Target, a bacterial histidine kinase sequence that may represent a single domain: MNILLVDDEKKFASMLAKRLKLRGIKVDYFFDANTAIQRVENCKNYDVAVLDVKMPGMGGIELRRKLSSIDPRMKFIFLTGHGSKNDYKTGISEASYYLPKPLKINDLIETLYVVAPQNEENKNNF

Starting design, a 65-residue minibinder with two helices joined by a loop: MSREEREKRARLAELKREIDALVEILSEFINGAKSMADANPEDRRNAAEYDRLFYEYLEISAELR

The target site included a helical stretch carrying Phe12, Met15, Leu16 and Leu22 among the basic residues Lys11, Lys18, Arg19 and Lys21. It also took in the acidic Asp8 and Glu9, the segment from Lys101 to Ile105, and the tail ending in Phe126. All structures were computed, and effects on binding were inferred from those models rather than measured.

## Round 1

Tyrosine in place of Phe54 and valine in place of Ala62 were tried in the binder's second helix. The starting design, the first baseline, had no reliable pose from which to read contacts. The pair was predicted to impair binding. The variant could not be placed reliably either, leaving the cause unknown.

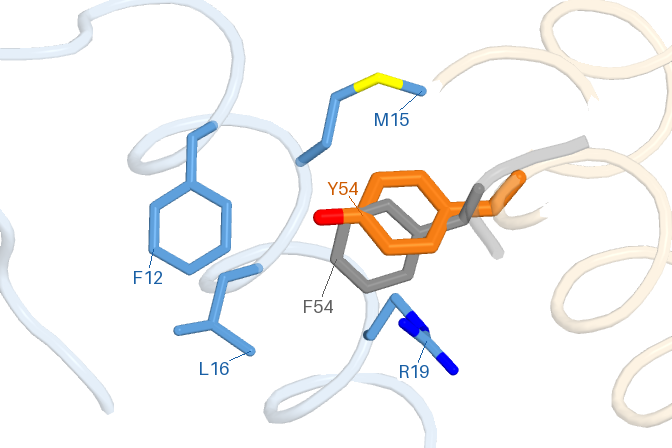
Tyrosine in place of Phe54 near target Phe12, Met15, Leu16 and Arg19, with the old side chain gray, the new one orange and target residues blue. Here and below, any dashes link polar atoms that lie close in one sampled model; the description keeps to bonds found in a majority of the models.

## Round 2

Histidine in place of Tyr57 and lysine in place of Glu59 changed a ring and reversed a charge on the second helix, where contacts were undefined. Predicted binding was impaired. No dependable pose emerged to explain why.

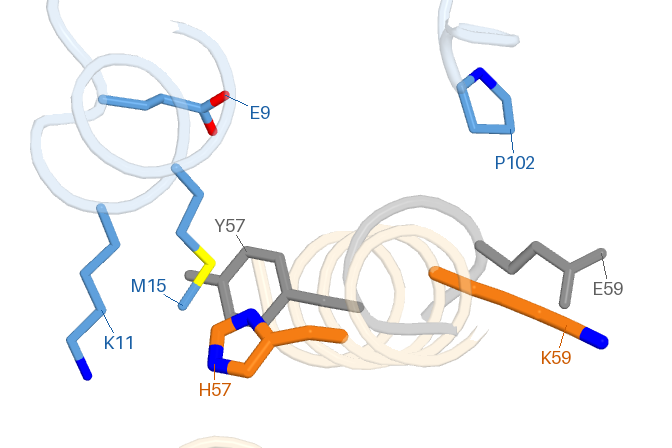
The replacements at 57 and 59, with target Glu9, Lys11, Met15 and Pro102.

## Round 3

Tryptophan went in place of both Ile30, in the first helix, and Tyr55, in the second; neither had established contacts. The added bulk was predicted to impair binding, and the binder's placement stayed uncertain.

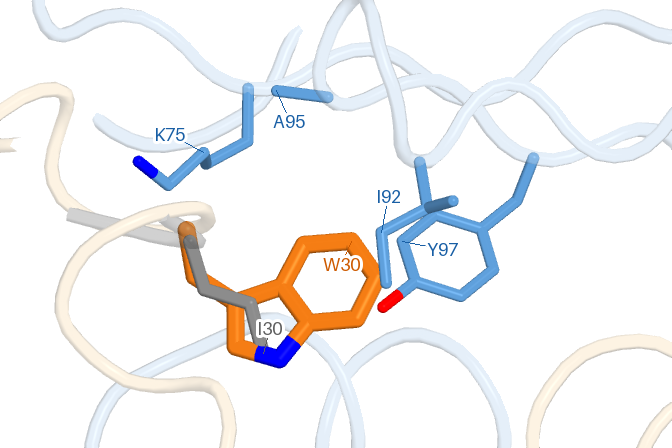
Tryptophan in place of Ile30 near target Lys75, Ile92, Ala95 and Tyr97, with the old binder laid onto the new pose.

## Round 4

Aspartate in place of Ile30 came with tryptophan in place of the second helix's Asp51, again without known contacts. The models predicted impaired binding but offered no trustworthy interface to interpret.

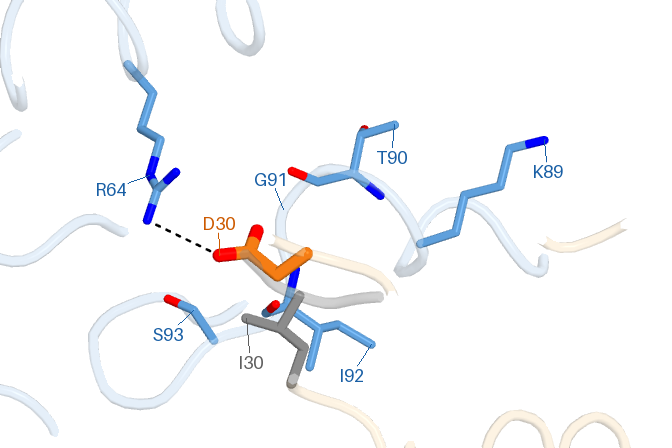
Aspartate in place of Ile30 near target Arg64 and Lys89 to Ser93, with the old binder superimposed on the new pose.

## Round 5

Isoleucine in place of the loop's Met36 was combined with glutamine in place of Ala62, neither old residue having defined partners. The pair was predicted to improve binding greatly and became the baseline.

A credible pose appeared, with Ile36 against target Arg23 and Phe126 and Gln62 grazing target Lys101 and Pro102. A branched hydrophobic side chain suits an aromatic neighbor, and glutamine suits a polar rim, but their contributions could not be separated.

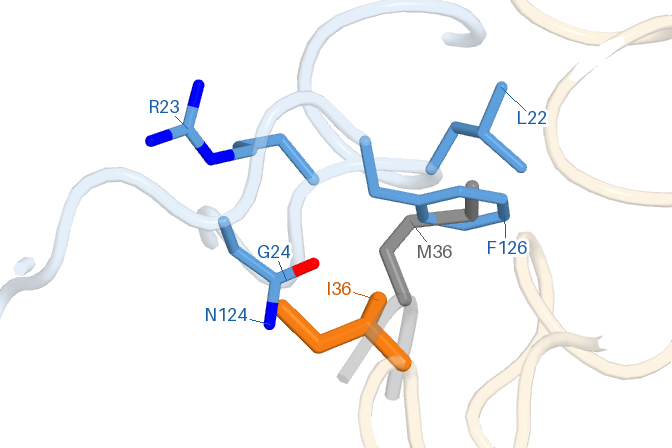
Isoleucine in place of Met36 near target Leu22, Arg23, Gly24, Asn124 and Phe126, with the old binder laid onto the new pose.

## Round 6

Phenylalanine in place of Tyr57 removed the hydroxyl from a ring resting on target Met15. Predicted binding was essentially unchanged, and the baseline kept tyrosine. Phe57 made the same contact, suggesting that the hydroxyl added little.

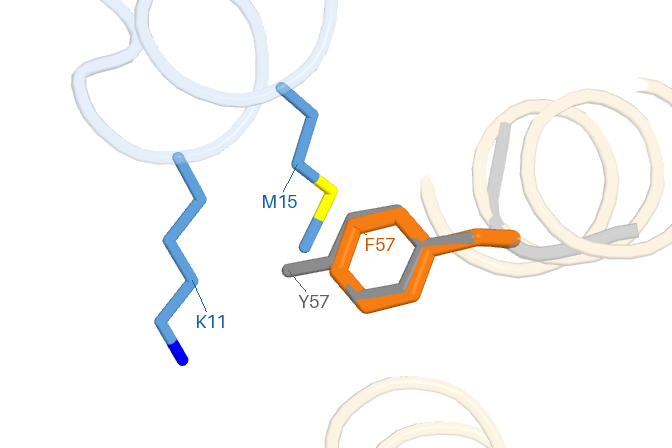
Phenylalanine in place of Tyr57, with target Lys11 and Met15.

## Round 7

Valine in place of Ala47 enlarged a second-helix residue touching target Phe126. This was predicted to improve binding and was carried forward. Val47 kept that contact, while binder Glu59 came to rest against target Pro102. The extra methyl groups probably filled space beside the Phe126 ring.

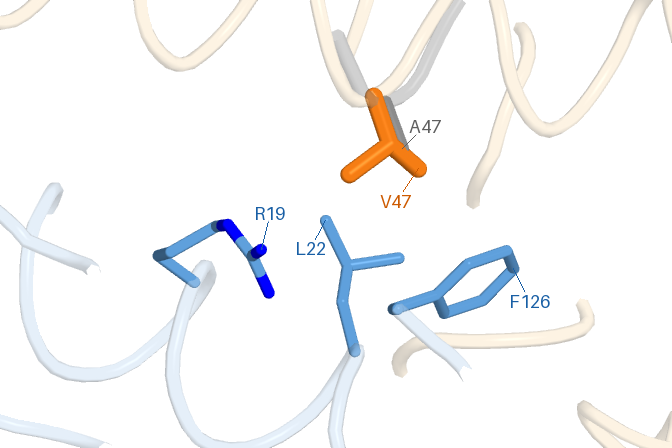
Valine in place of Ala47, with target Arg19, Leu22 and Phe126.

## Round 8

Glutamate in place of Lys16 and proline in place of Ile30 altered the first helix. Lys16 had lain against target Lys11, and Ile30 against target Lys21 and Leu22. Together they were predicted to impair binding severely, so the baseline stood.

Glu16 still met Lys11, but Pro30 had no stable partner, and binder Phe29, Ile36 and Ala39 all lost Phe126. Proline may have distorted the helix and adjoining loop, outweighing any benefit of placing an acid beside Lys11, though neither replacement was tested alone.

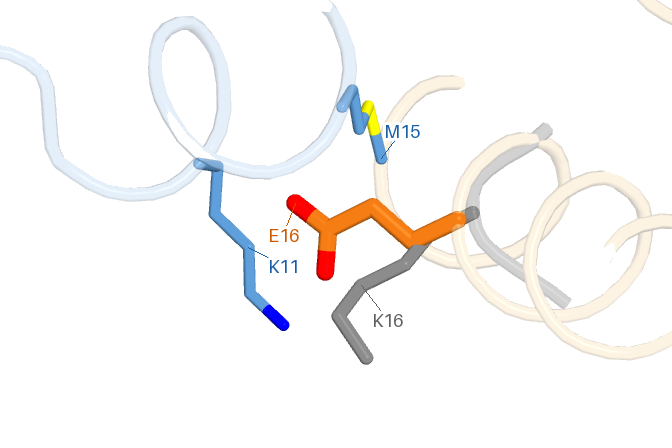
Glutamate in place of Lys16, with target Lys11 and Met15.

## Round 9

Aspartate in place of Tyr55 and glutamate in place of Gln62 added acids to the second helix. Tyr55 had covered target Pro102, Leu103 and Lys104, while Gln62 brushed target Gly81, Lys101 and Pro102. A large impairment of binding was predicted.

Glu62 touched Pro102, and salt bridges joined Asp55 to target Arg19 and binder Asp51 to target Arg23. However, binder Phe54 left target Phe12 and Leu16 for Arg19, and binder Phe29 lost Phe126. The helix apparently shifted, gaining charge pairs that did not repay the lost hydrophobic packing.

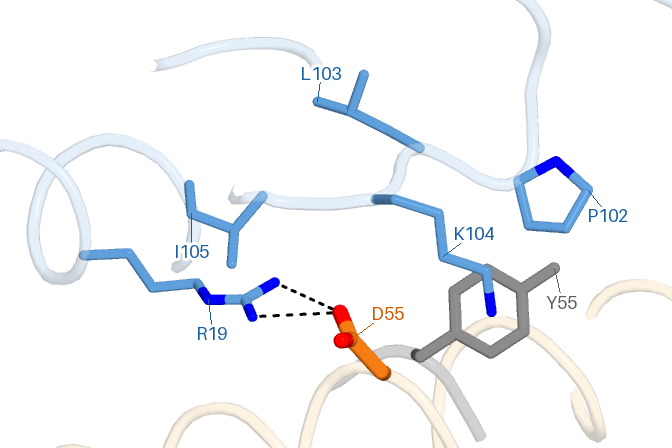
Aspartate in place of Tyr55, with target Arg19 and Pro102 to Ile105.

## Round 10

Glycine in place of Val23 removed a first-helix side chain that leaned on target Lys18. It was predicted to impair binding sharply, and the pose became unreliable. Glycine offers nothing to lysine's hydrocarbon stem and tends to destabilize helices; either effect could have been responsible.

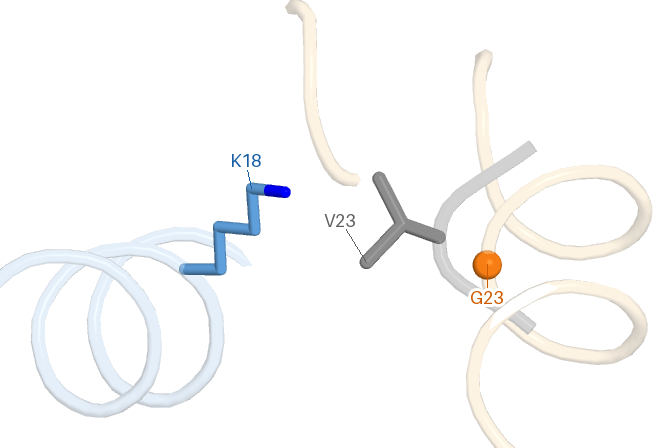
Glycine in place of Val23, with target Lys18.

## Round 11

Leucine in place of Val47 lengthened the side chain facing target Phe126. Predicted binding was heavily impaired, and no convincing pose remained. Since valine had outperformed alanine, the space probably accommodated a compact branched residue but not leucine's longer reach.

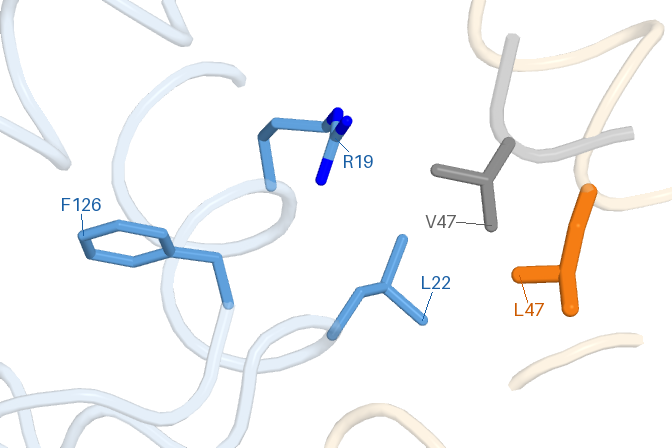
Leucine in place of Val47, with target Arg19, Leu22 and Phe126.

## Round 12

Alanine in place of Ile36 and methionine in place of Ala39 redistributed bulk in the loop. Both old residues had touched target Phe126, and Ile36 also target Asn122. The combination was predicted to impair binding.

Ala36 only skimmed target Leu22, Arg23 and Gly24, while Met39 met Leu22. Binder Phe29 and Val47 lost Phe126 as well, suggesting that the pocket around this ring depended on the loop's shape.

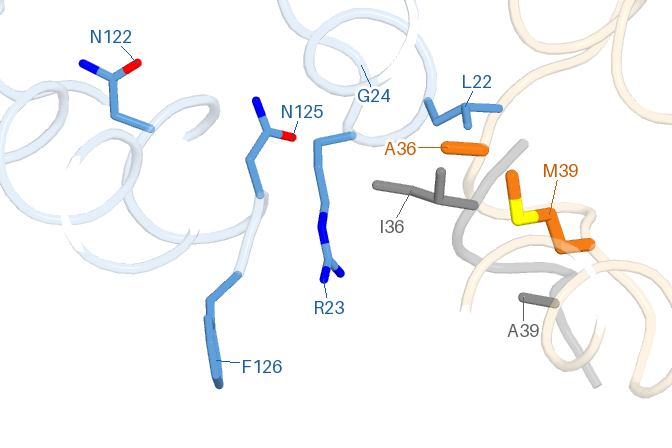
The replacements at 36 and 39, with target Leu22, Arg23, Gly24, Asn122, Asn125 and Phe126.

## Round 13

Isoleucine in place of Val23 accompanied alanine in place of Leu58, in the second helix. Val23 had contacted target Lys18, and Leu58 target Phe12 and Leu103. The pair was predicted to improve binding and entered the baseline.

Ile23 stayed on Lys18, Ala58 sat against target Pro102, and binder Ser61 gained a hydrogen bond to target Glu9. Isoleucine may have covered the lysine stem better, or alanine may have let the helix settle closer; the round could not distinguish these.

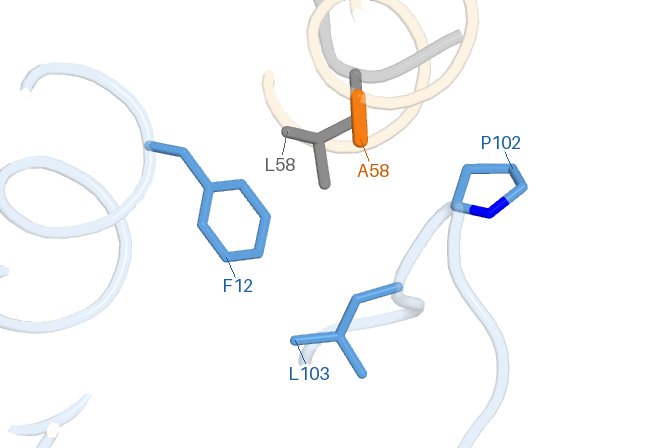
Alanine in place of Leu58, with target Phe12, Pro102 and Leu103.

## Round 14

Tyrosine in place of Arg44 and phenylalanine in place of Tyr50 changed the second helix. Arg44 had hydrogen-bonded to the backbone of target Asn124 and touched Phe126; Tyr50 had bonded to the backbone of target Met15 and touched Arg19. The prediction was for impaired binding.

Tyr44 retained Phe126 and Phe50 lay against target Lys18, Arg19 and Leu22, but both hydrogen bonds disappeared. Despite added packing around the binder's loop and Val47, its Phe54, Tyr57 and Ala58 lost target Ile105, Met15 and Pro102, respectively. The bonds may have kept the helix aligned.

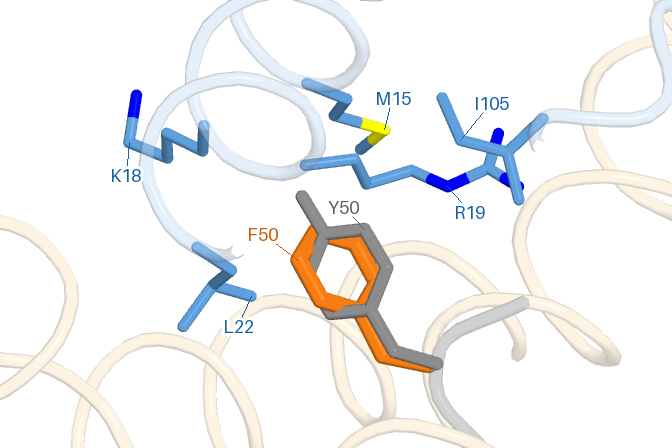
Phenylalanine in place of Tyr50, with target Met15, Lys18, Arg19, Leu22 and Ile105.

## Round 15

Valine in place of the first helix's Phe29 and isoleucine in place of Arg44 changed two residues flanking target Phe126. They were predicted to impair binding.

Val29 touched target Leu22 instead, and Ile44 kept Phe126 without the bond to target Asn124. Binder Ile30 lost target Lys21, and Ile36 lost target Asn125. With less aromatic surface and no hydrogen bond from position 44, the tail was probably held more loosely.

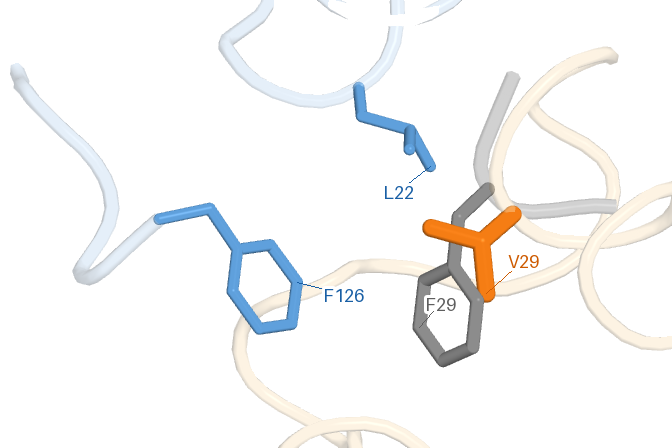
Valine in place of Phe29, with target Leu22 and Phe126.

## Round 16

Tryptophan in place of Glu59 and histidine in place of Ser61 put rings late in the second helix. Glu59 had touched target Pro102, and Ser61 had hydrogen-bonded to target Glu9. Binding was predicted to be impaired.

Both partners remained, but His61 made no hydrogen bond and binder Tyr57 lost target Lys11. The larger side chains plausibly prevented a close approach.

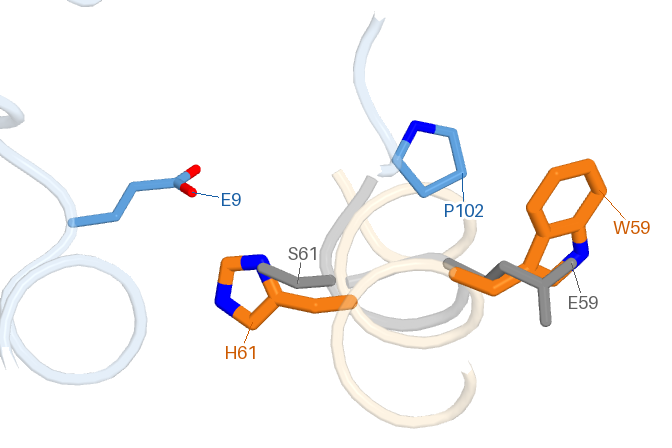
The replacements at 59 and 61, with target Glu9 and Pro102.

## Round 17

Glutamate in place of Arg44 was paired with methionine in place of Phe54. Arg44 had held target Asn124 and Phe126, while Phe54 nestled among target Phe12, Met15, Leu16 and Ile105. The pair was predicted to impair binding greatly.

The binder no longer docked reliably. Glutamate cannot normally donate arginine's hydrogen bond, and flexible methionine might fill the hydrophobic patch poorly, but the blame could not be divided.

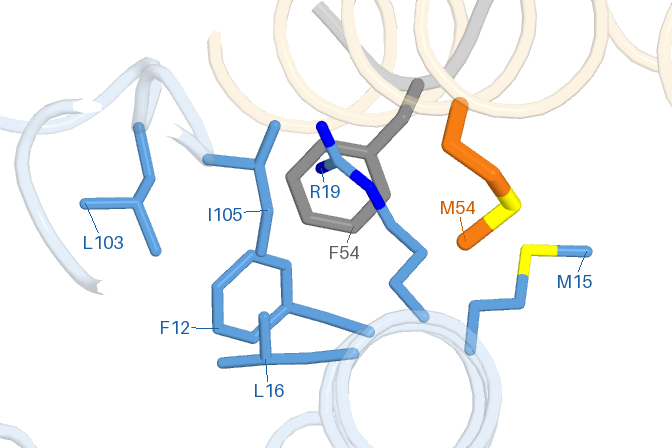
Methionine in place of Phe54, with target Phe12, Met15, Leu16, Arg19, Leu103 and Ile105.

## Final design and target preferences

The best design came from round 13, carrying Ile23, Ile36, Val47, Ala58 and Gln62: MSREEREKRARLAELKREIDALIEILSEFINGAKSIADANPEDRRNVAEYDRLFYEYAEISQELR

Its modelled interface was confident, and its predicted binding was greatly improved over the start.

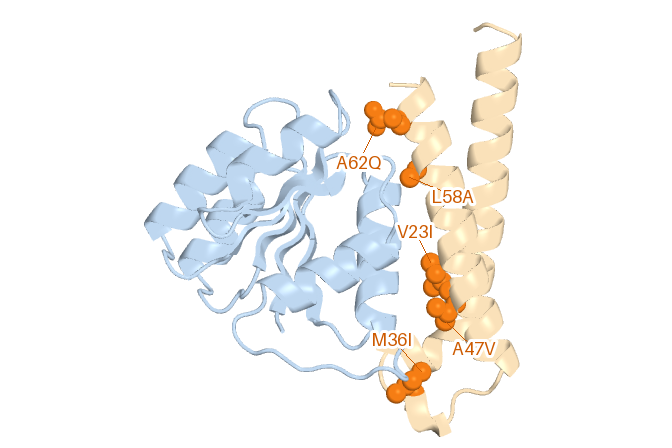
The final complex, with the target pale blue, the binder pale orange and side chains differing from the start as orange spheres.

The predictions favored two hydrophobic anchors. In one, binder Phe54 occupied the patch of target Phe12, Met15, Leu16 and Ile105, flanked by Tyr55 on target Pro102 to Lys104 and by tyrosine or phenylalanine at 57 on Met15. In the other, binder Phe29, Ile36, Ala39, Arg44 and Val47 surrounded target Phe126, with valine the best size tried at 47. Along the first helix, binder Ile19, Ile23, Leu26 and Ile30 supplied aliphatic cover for target Met15, Lys18, Lys21 and Leu22, and the best design paired Ile23 with a small residue at 58.

Polar contacts framed this packing. Binder Arg44, Tyr50 and Gln62 hydrogen-bonded to the target backbone at Asn124, Met15 and Gly81, respectively, and Ser61 to target Glu9. Salt bridges linked binder Asp51 to target Arg19, and binder Arg65 to target Asp8 and Glu9.

The predictions disfavored glycine at 23 and leucine at 47. On the less specific evidence of paired replacements, they also argued against proline in the first helix, reshaping the loop, bulky rings at 59 and 61, removing hydrogen-bond donors, and trading aromatic packing for salt bridges.